The starting design was a 117-residue nanobody directed at the phosphocarrier protein HPr from Eubacteriales.

Target sequence: MRQFDYVIKDPEGLHARPAGLLVQCAKECTSKISISTSQASADAKKLFKVMGLGVASGEKFTVTVEGKDEAVDSDKIRAFLEANL

Starting design: QVQLQESGGGLVQPGGSLRLSCAASGSSVSRSDVGWYRQAPGKQREPVAISLLGMPPMYAEPVKGRFTISRDNAQNKVYLQMNSLKPEDTAVYYCWLYDVRARRQSWGQGTQVTVSS

Predicted complex (target, then binder):
């Protein structure tokens, strides 16, 4: 299991655009990936669940990656977030 | 100032069809992410269909196979074709647009869809 925090910089928070890009990235991974806040958790491969977390601009969320390829997949998700969000 | 104006809502029997239209001004549909959300009485607004630039459309599970989002770039419009309508589809439907360059989202005023015998 790999786990890391990320603070979203998008001024509108984790709305449809950044959520959709993240979901696309997660679907390329073989690992089980989840996004968690203090109040809720969502499968990172389900757009409408991710959007339902309601992550606001500047809020922190936790990414959890679990599977055979978790090291590679964790790095991929982190790099994607840093470059795009 | 981006303006979105929905139309095409109304009263329809179960099993019927409606086509919602959203006329956009102040932003280009062809360069924007677009979508449709709905809000039933006493419930939170929820996404129904989302079309992000460069990606296939995505649909909420209850409407998958029945609803289709599309664009008319020449007329700067977004559509939602709703088939096999059910009473649980009753809601106010809102057009959504995100201008990718301006990083600004916009909402329409909503159009009522009522599915009832």
């Amino acid at each position: 299991m790999r786990q890391f925090d990320y603070v979203i910089k998008d001024p509108e928070g984790l709305h449809a655009r950044p959520a959709g890009l993240l979901v696309q990235c997660a679907k390329e991974c073989t690992s089980k990936i989840s996004i968690s806040t203090s109040q809720a958790s969502a499968d990172a491969k389900k757009l409408f669940k991710v959007m339902g977390l309601g992550v606001a601009s500047g809020e922190k969320f936790t990414v959890t990656v679990e599977g055979k390829d978790e090291a590679v997949d964790s790095d991929k998700i982190r790099a994607f977030l840093e470059a795009n969000l | 100032q981006v303006q979105l104006q929905e139309s095409g809502g109304g009263l329809v029997q179960p099993g019927g069809s409606l086509r919602l239209s959203c006329a956009a001004s102040g932003s280009s549909v062809s360069r924007s992410d677009v979508g449709w959300y709905r809000q039933a009485p006493g419930k939170q607004r929820e996404p129904v269909a989302i079309s992000l630039l460069g990606m296939p459309p995505m649909y909420a599970e209850p409407v998958k196979g029945r609803f289709t989002i599309s664009r008319d770039n020449a007329q700067n419009k977004v559509y939602l074709q709703m088939n096999s309508l059910k009473p649980e589809d009753t809601a106010v439907y809102y057009c959504w647009l995100y201008d990718v360059r301006a990083r600004r989202q916009s909402w329409g005023q909503g159009t009522q869809v009522t599915v009832s015998s």

All structures here were predicted, and every change in binding was a computational model's judgment of them rather than a measurement. Numbering runs sequentially along each chain instead of following an antibody scheme, and residues belong to the binder unless marked as the target's.

The nanobody sat across a largely helical face of HPr. In CDR1, D33 formed a salt bridge with target R17. In CDR2, L52 lay against target R17 and G20, M55 against target G20 and Q24, I50 against target L47 and F48, and M58 against target L47. The framework residues P47 and A60 also met target F48, with P47 reaching target M51 as well. From CDR3, W96, Y98 and V100 touched target A16, H15 and R17, respectively.

## Candidate 1: M55L+R104K

M55 rested against target G20 and Q24, while R104 had no lasting contact. The calculation neither favored nor disfavored the pair, and the starting design remained the running best. L55 met target L21 and Q24, and K104 grazed target E12. Both mutations conserved the side chain's character, which probably explained the small difference.

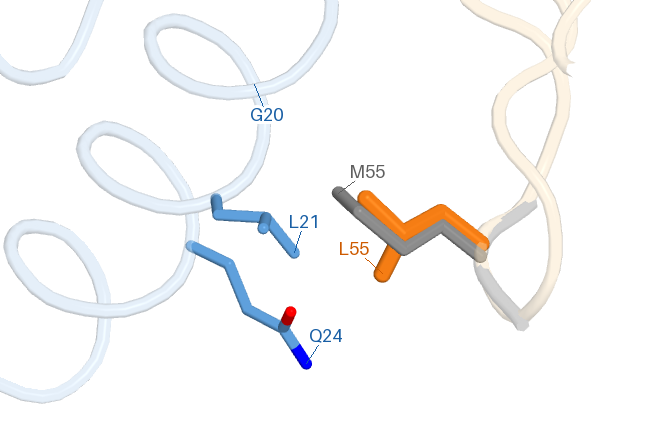
M55L beside target G20, L21 and Q24, with the old side chain in gray, the new one in orange and the target's residues in blue. Dashes in these pictures mark polar contacts in a single prediction; some don't hold up in repeat predictions, and the text doesn't count them.

## Candidate 2: D33E+L52I+Y98N

D33 paired with target R17, L52 lay against target R17 and G20, and Y98 leaned on target H15. This combination was strongly disfavored by the calculation and was dropped. The model could not place the binder reliably. A longer acid, a branch nearer the backbone and the loss of an aromatic ring could each have disturbed the fit.

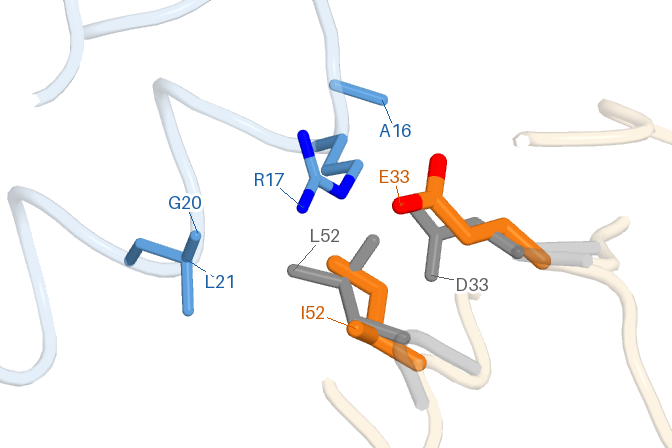
L52I and D33E near target A16, R17, G20 and L21.

## Candidate 3: D33F+L52I+Y59R

D33 supplied the salt bridge to target R17, L52 sat beside that arginine, and Y59 only brushed target F48. By the model, the candidate was far less likely to bind, so the starting design stood. No trustworthy pose emerged. Phenylalanine could not replace the negative charge, a plausible cause, although the other mutations may have contributed.

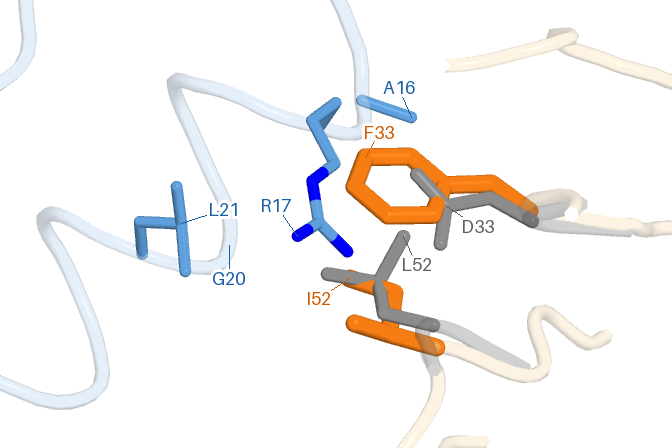
L52I and D33F, laid onto the earlier design's pose, with target A16, R17, G20 and L21.

## Candidate 4: V100I+Q105N

V100 touched target R17, and Q105 made no consistent contact. The pair was expected to help, and it became the running best. I100 stayed against target R17, while N105 came just within reach of target E12. Elsewhere, I50 gained contact with target M51 and Y98 formed a hydrogen bond to target E12. Isoleucine's extra carbon may have covered the arginine's aliphatic stem better, but neither mutation was tested alone.

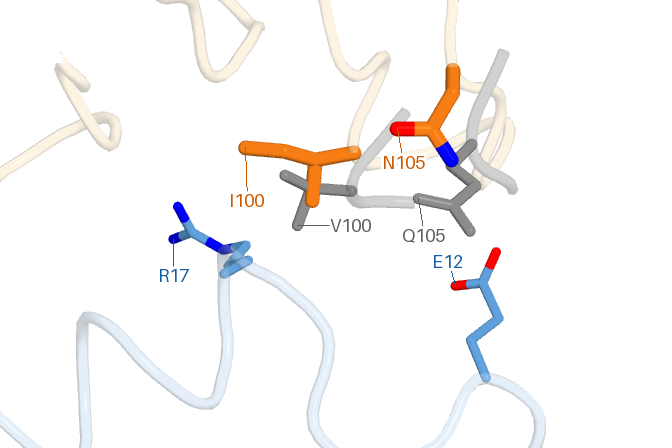
V100I and Q105N with target E12 and R17.

## Candidate 5: L52F+Y59K+R103K

In the running best, L52 covered target A16, R17 and G20, Y59 skimmed target F48, and R103 formed salt bridges with target D10 and E12. The calculation disfavored these mutations, and they were not kept. F52 retained leucine's partners, but K59 lost touch, K103 only grazed target E12, and M55 left target G20. Lysine preserved the charge without the salt bridges, perhaps because it lacked arginine's reach and broad guanidinium group.

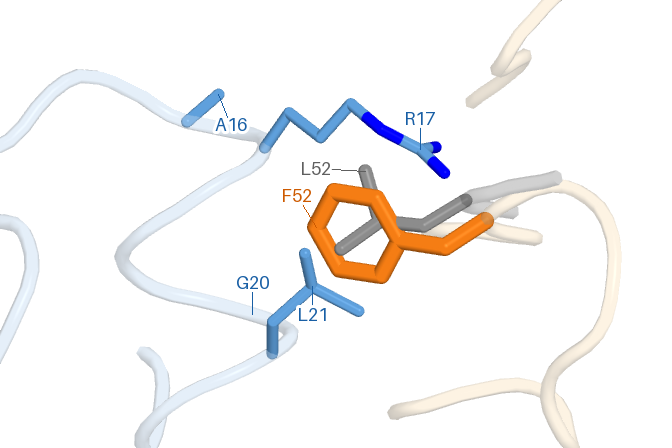
L52F among target A16, R17, G20 and L21.

## Candidate 6: Y98F+R103V

Y98 lay against target H15 and hydrogen-bonded to target E12, while R103 paired with target D10 and E12. The change was expected to hurt and was set aside. F98 touched target H15 and R17, V103 had no stable partner, and M55 lost target L21. Removing both the hydroxyl and the charge stripped away polar links to the target's acidic loop, the likely cost.

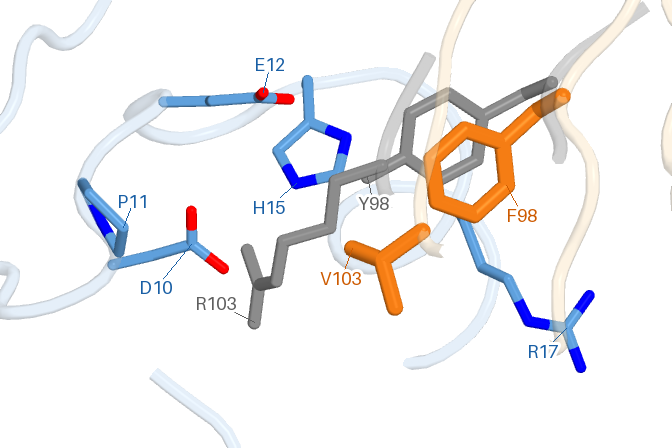
Y98F and R103V beside target D10, P11, E12, H15 and R17.

## Candidate 7: M55Y+W96I

M55 spanned target G20, L21 and Q24, and W96 rested on target A16. The model rated this candidate less likely to bind, leaving candidate 4 in place. Y55 met only target L21, and I96 fell out of contact. N105 gained a hydrogen bond to target E12, but Y98 lost its own, and I50 left target M51. Isoleucine was probably too short to stand in for tryptophan, and the rigid tyrosine may have followed the helix less well.

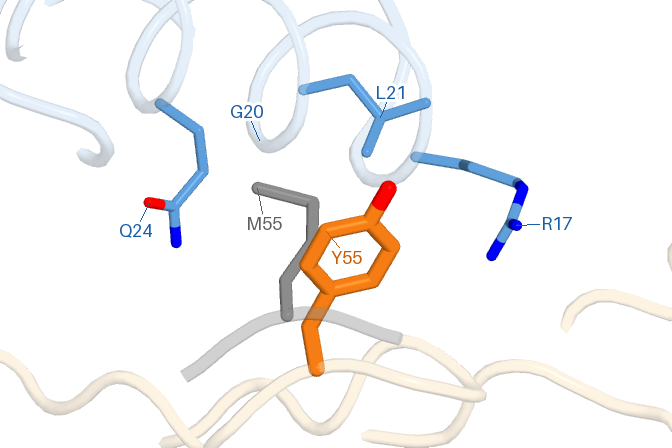
M55Y with target R17, G20, L21 and Q24.

## Candidate 8: L52I+N105R

L52 sat against target A16, R17 and G20, while N105 was at the edge of target E12. The pair was disfavored by the calculation and discarded. R105 made a salt bridge with target E12, but Y98 lost its hydrogen bond there, and I52 only skimmed leucine's former partners. The new charge pair apparently could not offset those losses.

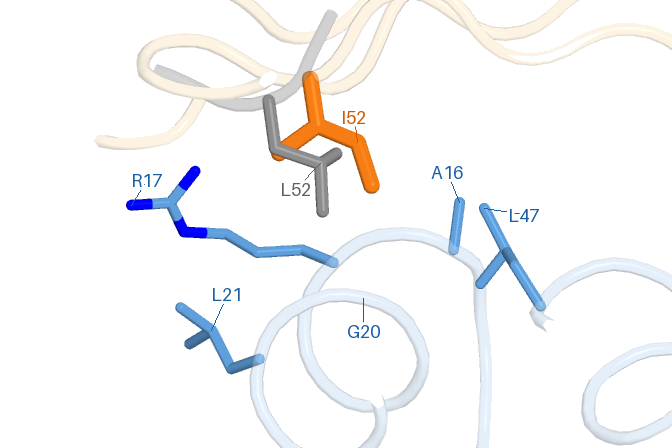
L52I near target A16, R17, G20, L21 and L47.

## Candidate 9: M58N

M58 touched target L47. With asparagine there, the binder was more likely to bind, by the model, and this became the running best, carrying V100I+Q105N along. N58 met both target L47 and F48. The backbone of L53 gained a hydrogen bond to target R17, while L52 lost target G20. A polar residue was not an obvious match for this hydrophobic patch, so the shorter side chain may have helped by letting CDR2 settle differently.

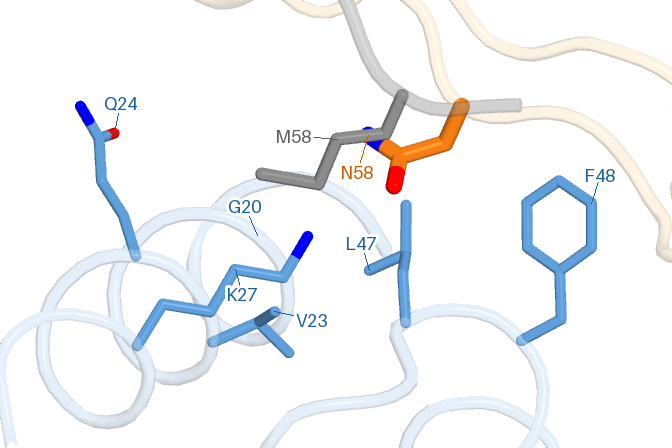
M58N with target G20, V23, Q24, K27, L47 and F48.

## Candidate 10: I100D+R103Y

I100 lay along target R17, and R103 bridged to target D10 and E12. These mutations were expected to hurt badly and were not carried forward. The predicted placement was too uncertain to read contacts from. Although aspartate could in principle pair with arginine, it removed a hydrophobic surface, while tyrosine removed the charge facing the acidic loop. Either could have mattered.

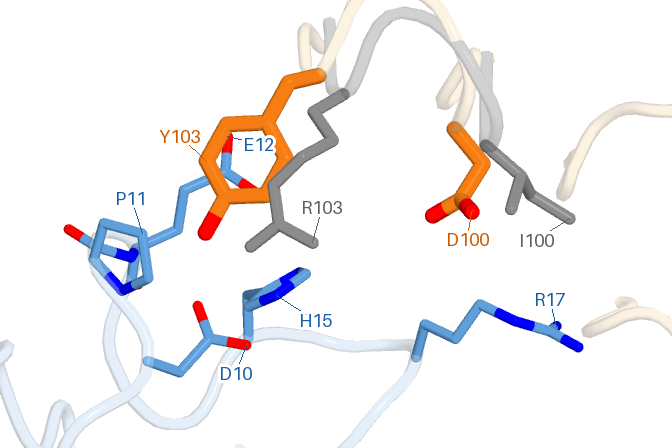
R103Y and I100D, laid onto the earlier design's pose, with target D10, P11, E12, H15 and R17.

## Candidate 11: D33S

D33 both nestled against target R17 and formed a salt bridge with it. The calculation strongly disfavored serine, and aspartate stayed. The binder no longer had a dependable pose. As a lone mutation, this pointed to the carboxylate as an anchor that a short, neutral side chain could not replace. Together with candidates 2 and 3, it suggested that geometry might matter as well as charge.

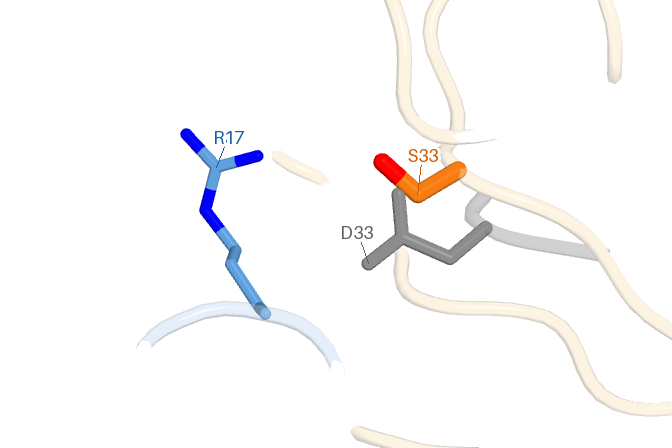
D33S beside target R17.

## Candidate 12: Y98K+R103N

Y98 contacted target H15 and hydrogen-bonded to target E12, and R103 paired with target D10 and E12. By the model, the result was about as likely to bind as candidate 9, which remained the running best. K98 formed a salt bridge with target E12 and a hydrogen bond to target H15, while N103 merely grazed target E12. D33 kept its salt bridge but fitted less closely against target R17. The positive charge at 98 seemed to compensate for the one removed at 103.

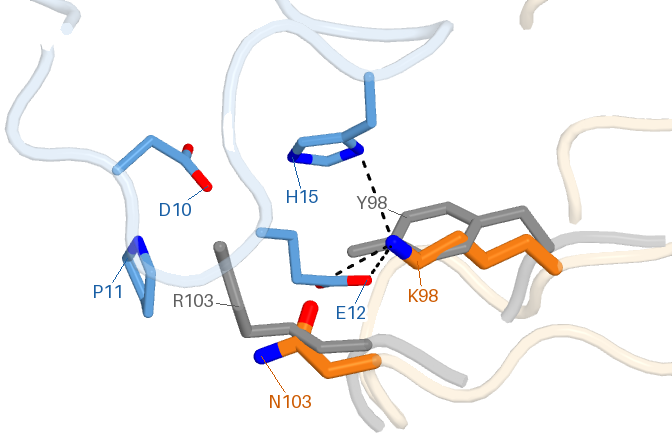
Y98K and R103N with target D10, P11, E12 and H15.

## Candidate 13: L53F+R103N

L53 hydrogen-bonded to target R17 through its backbone, and R103 held target D10 and E12. This pair made binding much less likely, by the model, and was dropped. F53 kept the backbone bond and L52 regained target G20, but N103 made no lasting contact, and Y98 lost both target E12 and H15. With no lysine at 98 to compensate, the hold on the acidic loop seemed to give way, though F53 may have shared responsibility.

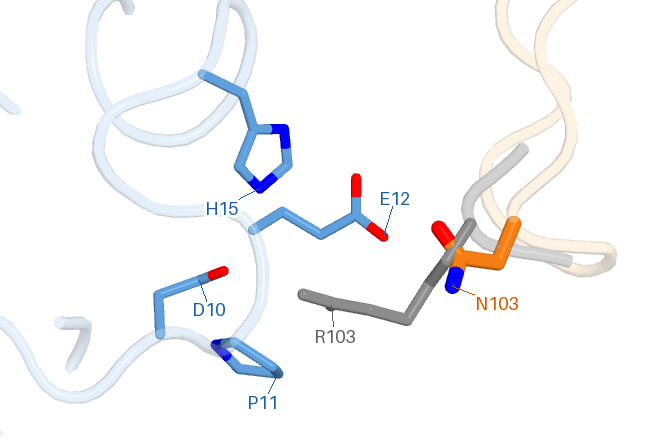
R103N near target D10, P11, E12 and H15.

## Candidate 14: Y59E

Y59 made only glancing contact with target F48. Glutamate was expected neither to help nor to hurt, and the running best was unchanged. E59 brushed the same residue. That an acid could replace an aromatic ring suggested that this side chain contributed little to the interface.

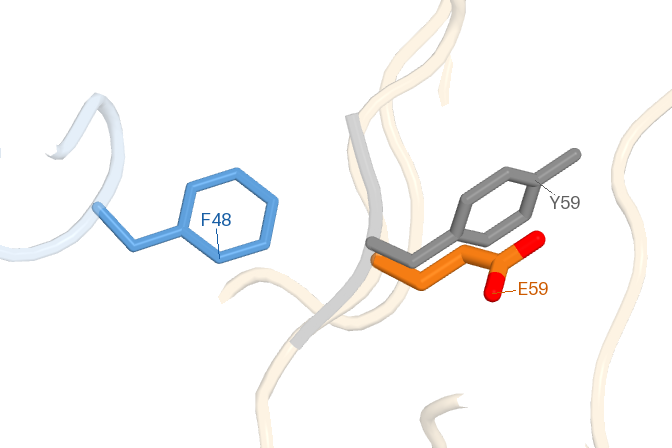
Y59E beside target F48.

## Candidate 15: I50L+L53F+M55S

I50 sat against target F48 and M51, the L53 backbone bonded to target R17, and M55 covered target G20, L21 and Q24. The calculation disfavored the set, and none of it was retained. L50 and F53 preserved the earlier contacts, whereas S55 traded its hydrophobic cover for a hydrogen bond to target Q24. L52 also lost target A16, and R103 lost its salt bridge to target E12. The trade at 55 may have been a poor one, but it was not isolated.

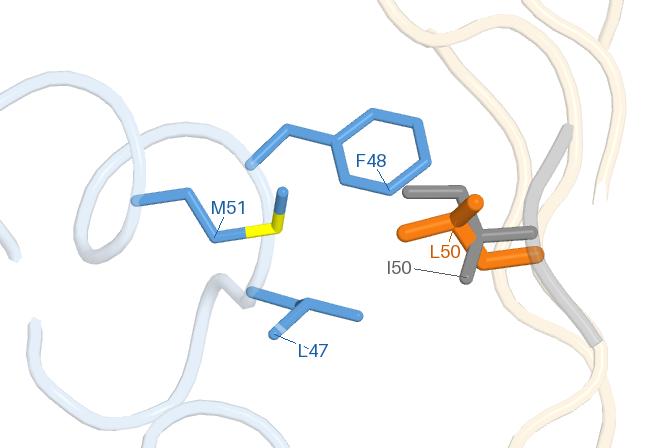
I50L with target L47, F48 and M51.

## Candidate 16: L52I

L52 rested against target A16 and R17. On its own, the isomer was expected to hurt, so leucine stayed. I52 only lightly touched target A16, R17 and G20. Y98 gained contact with target R17, but the L53 backbone bond and the salt bridge from R103 to target E12 disappeared. Branching nearer the backbone probably fitted this helix surface less well, consistent with the earlier candidates containing L52I.

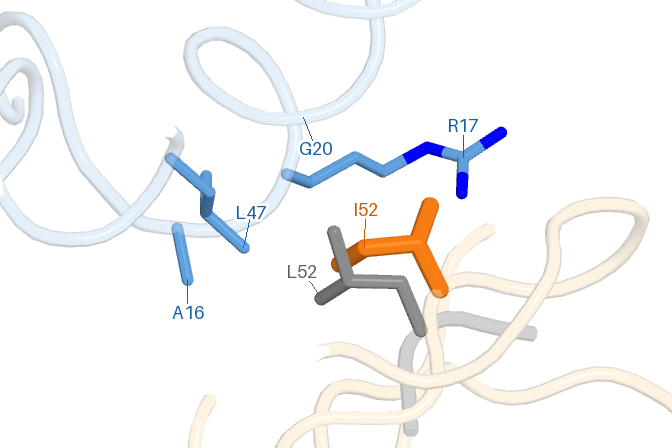
L52I among target A16, R17, G20 and L47.

## Candidate 17: I100K

I100 leaned on target R17. Lysine there was heavily disfavored by the calculation and was not adopted. The model found no convincing arrangement for the complex. A positive charge beside the arginine could have repelled it, but aspartate had also fared poorly in candidate 10, so a preference for a nonpolar side chain was the broader explanation.

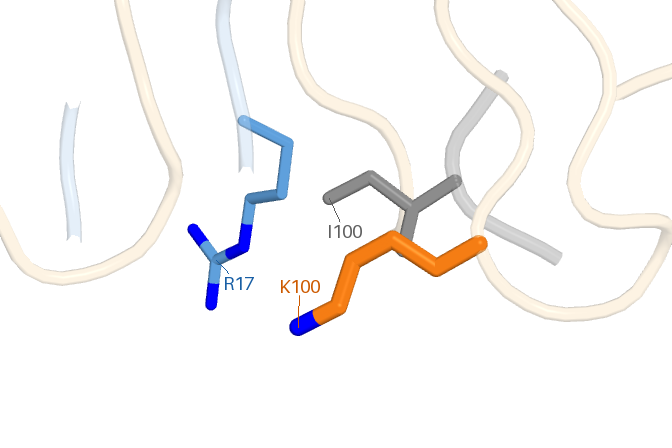
I100K beside target R17.

## Candidate 18: I50F+M55W+R103H

I50 met target F48 and M51, M55 spanned target G20, L21 and Q24, and R103 paired with target D10 and E12. The model judged this candidate far less likely to bind, and candidate 9 remained the running best. Its pose was unresolved. The large rings at 50 and 55 may have crowded the interface, while histidine, shorter and mostly neutral, was a doubtful substitute for arginine.

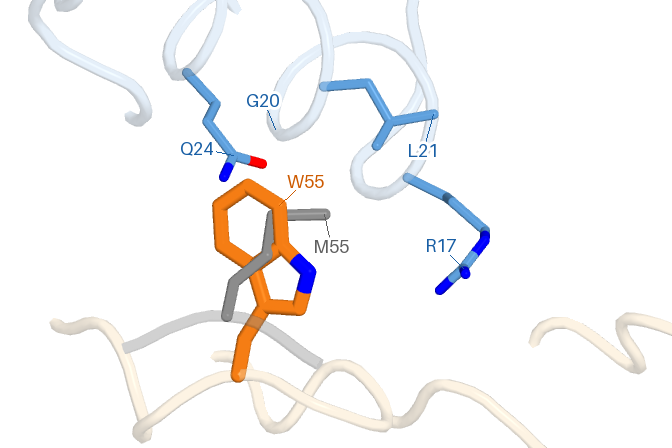
M55W with target R17, G20, L21 and Q24.

## Candidate 19: L53I+M55L+P57I

L53 offered its backbone to target R17, M55 lay across target G20, L21 and Q24, and P57 had no regular contact. The calculation favored the combination, which became the running best. I53 and L55 kept the same partners, and I57 remained clear of the target, so the contacts did not explain the gain. Replacing proline or changing the branching at 53 might have adjusted CDR2's shape, but no mutation could be credited individually.

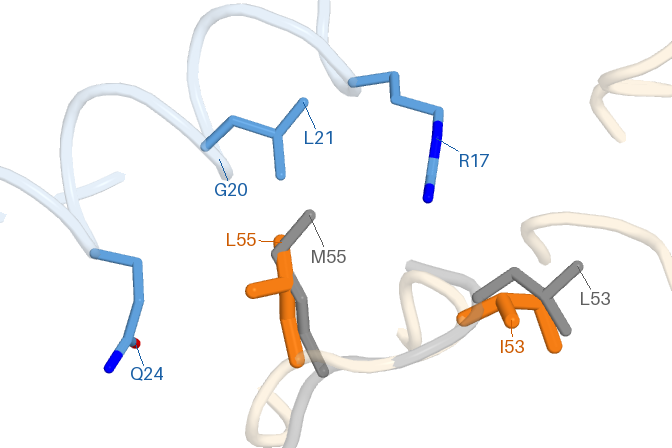
M55L and L53I with target R17, G20, L21 and Q24.

## The final design

Candidate 19 was the best overall, carrying L53I+M55L+P57I+M58N+V100I+Q105N. By the model, it was far more likely to bind than the starting design, and its interface was predicted with confidence.

Final design: QVQLQESGGGLVQPGGSLRLSCAASGSSVSRSDVGWYRQAPGKQREPVAISLIGLPINYAEPVKGRFTISRDNAQNKVYLQMNSLKPEDTAVYYCWLYDIRARRNSWGQGTQVTVSS

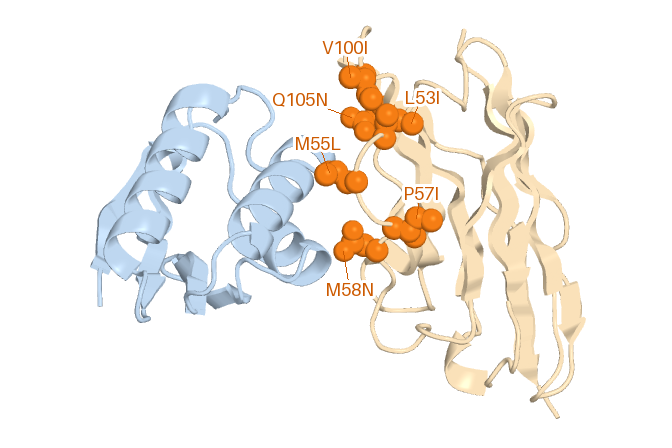
The whole final complex, with the target in pale blue, the binder in pale orange and the side chains that differ from the start as orange spheres.

## What the target wanted from a binder

The predictions favored a close fit around target R17: aspartate at 33 for the salt bridge, leucine at 52, nonpolar isoleucine at 100, and a backbone hydrogen bond from 53. Serine at 33, isoleucine at 52 and lysine at 100 were each disfavored alone, making them the clearest substitutions to avoid.

At the target's D10 and E12 loop, the predictions favored a positive charge and a hydrogen-bond donor, supplied by R103 and Y98. Lysine at 98 appeared able to cover for the loss of R103, but every other candidate that replaced this arginine was disfavored.

Along the helices, the favored designs used medium-sized hydrophobic residues: isoleucine at 50 against target F48 and M51, and leucine or methionine at 55 against target G20, L21 and Q24. W96 covered target A16, P47 and A60 flanked target F48, and asparagine was preferred to methionine at 58. Position 59 tolerated an acid. Aromatic rings at 50, 52, 53 or 55, serine at 55 and isoleucine at 96 appeared only in disfavored combinations, so the predictions argued more tentatively against them.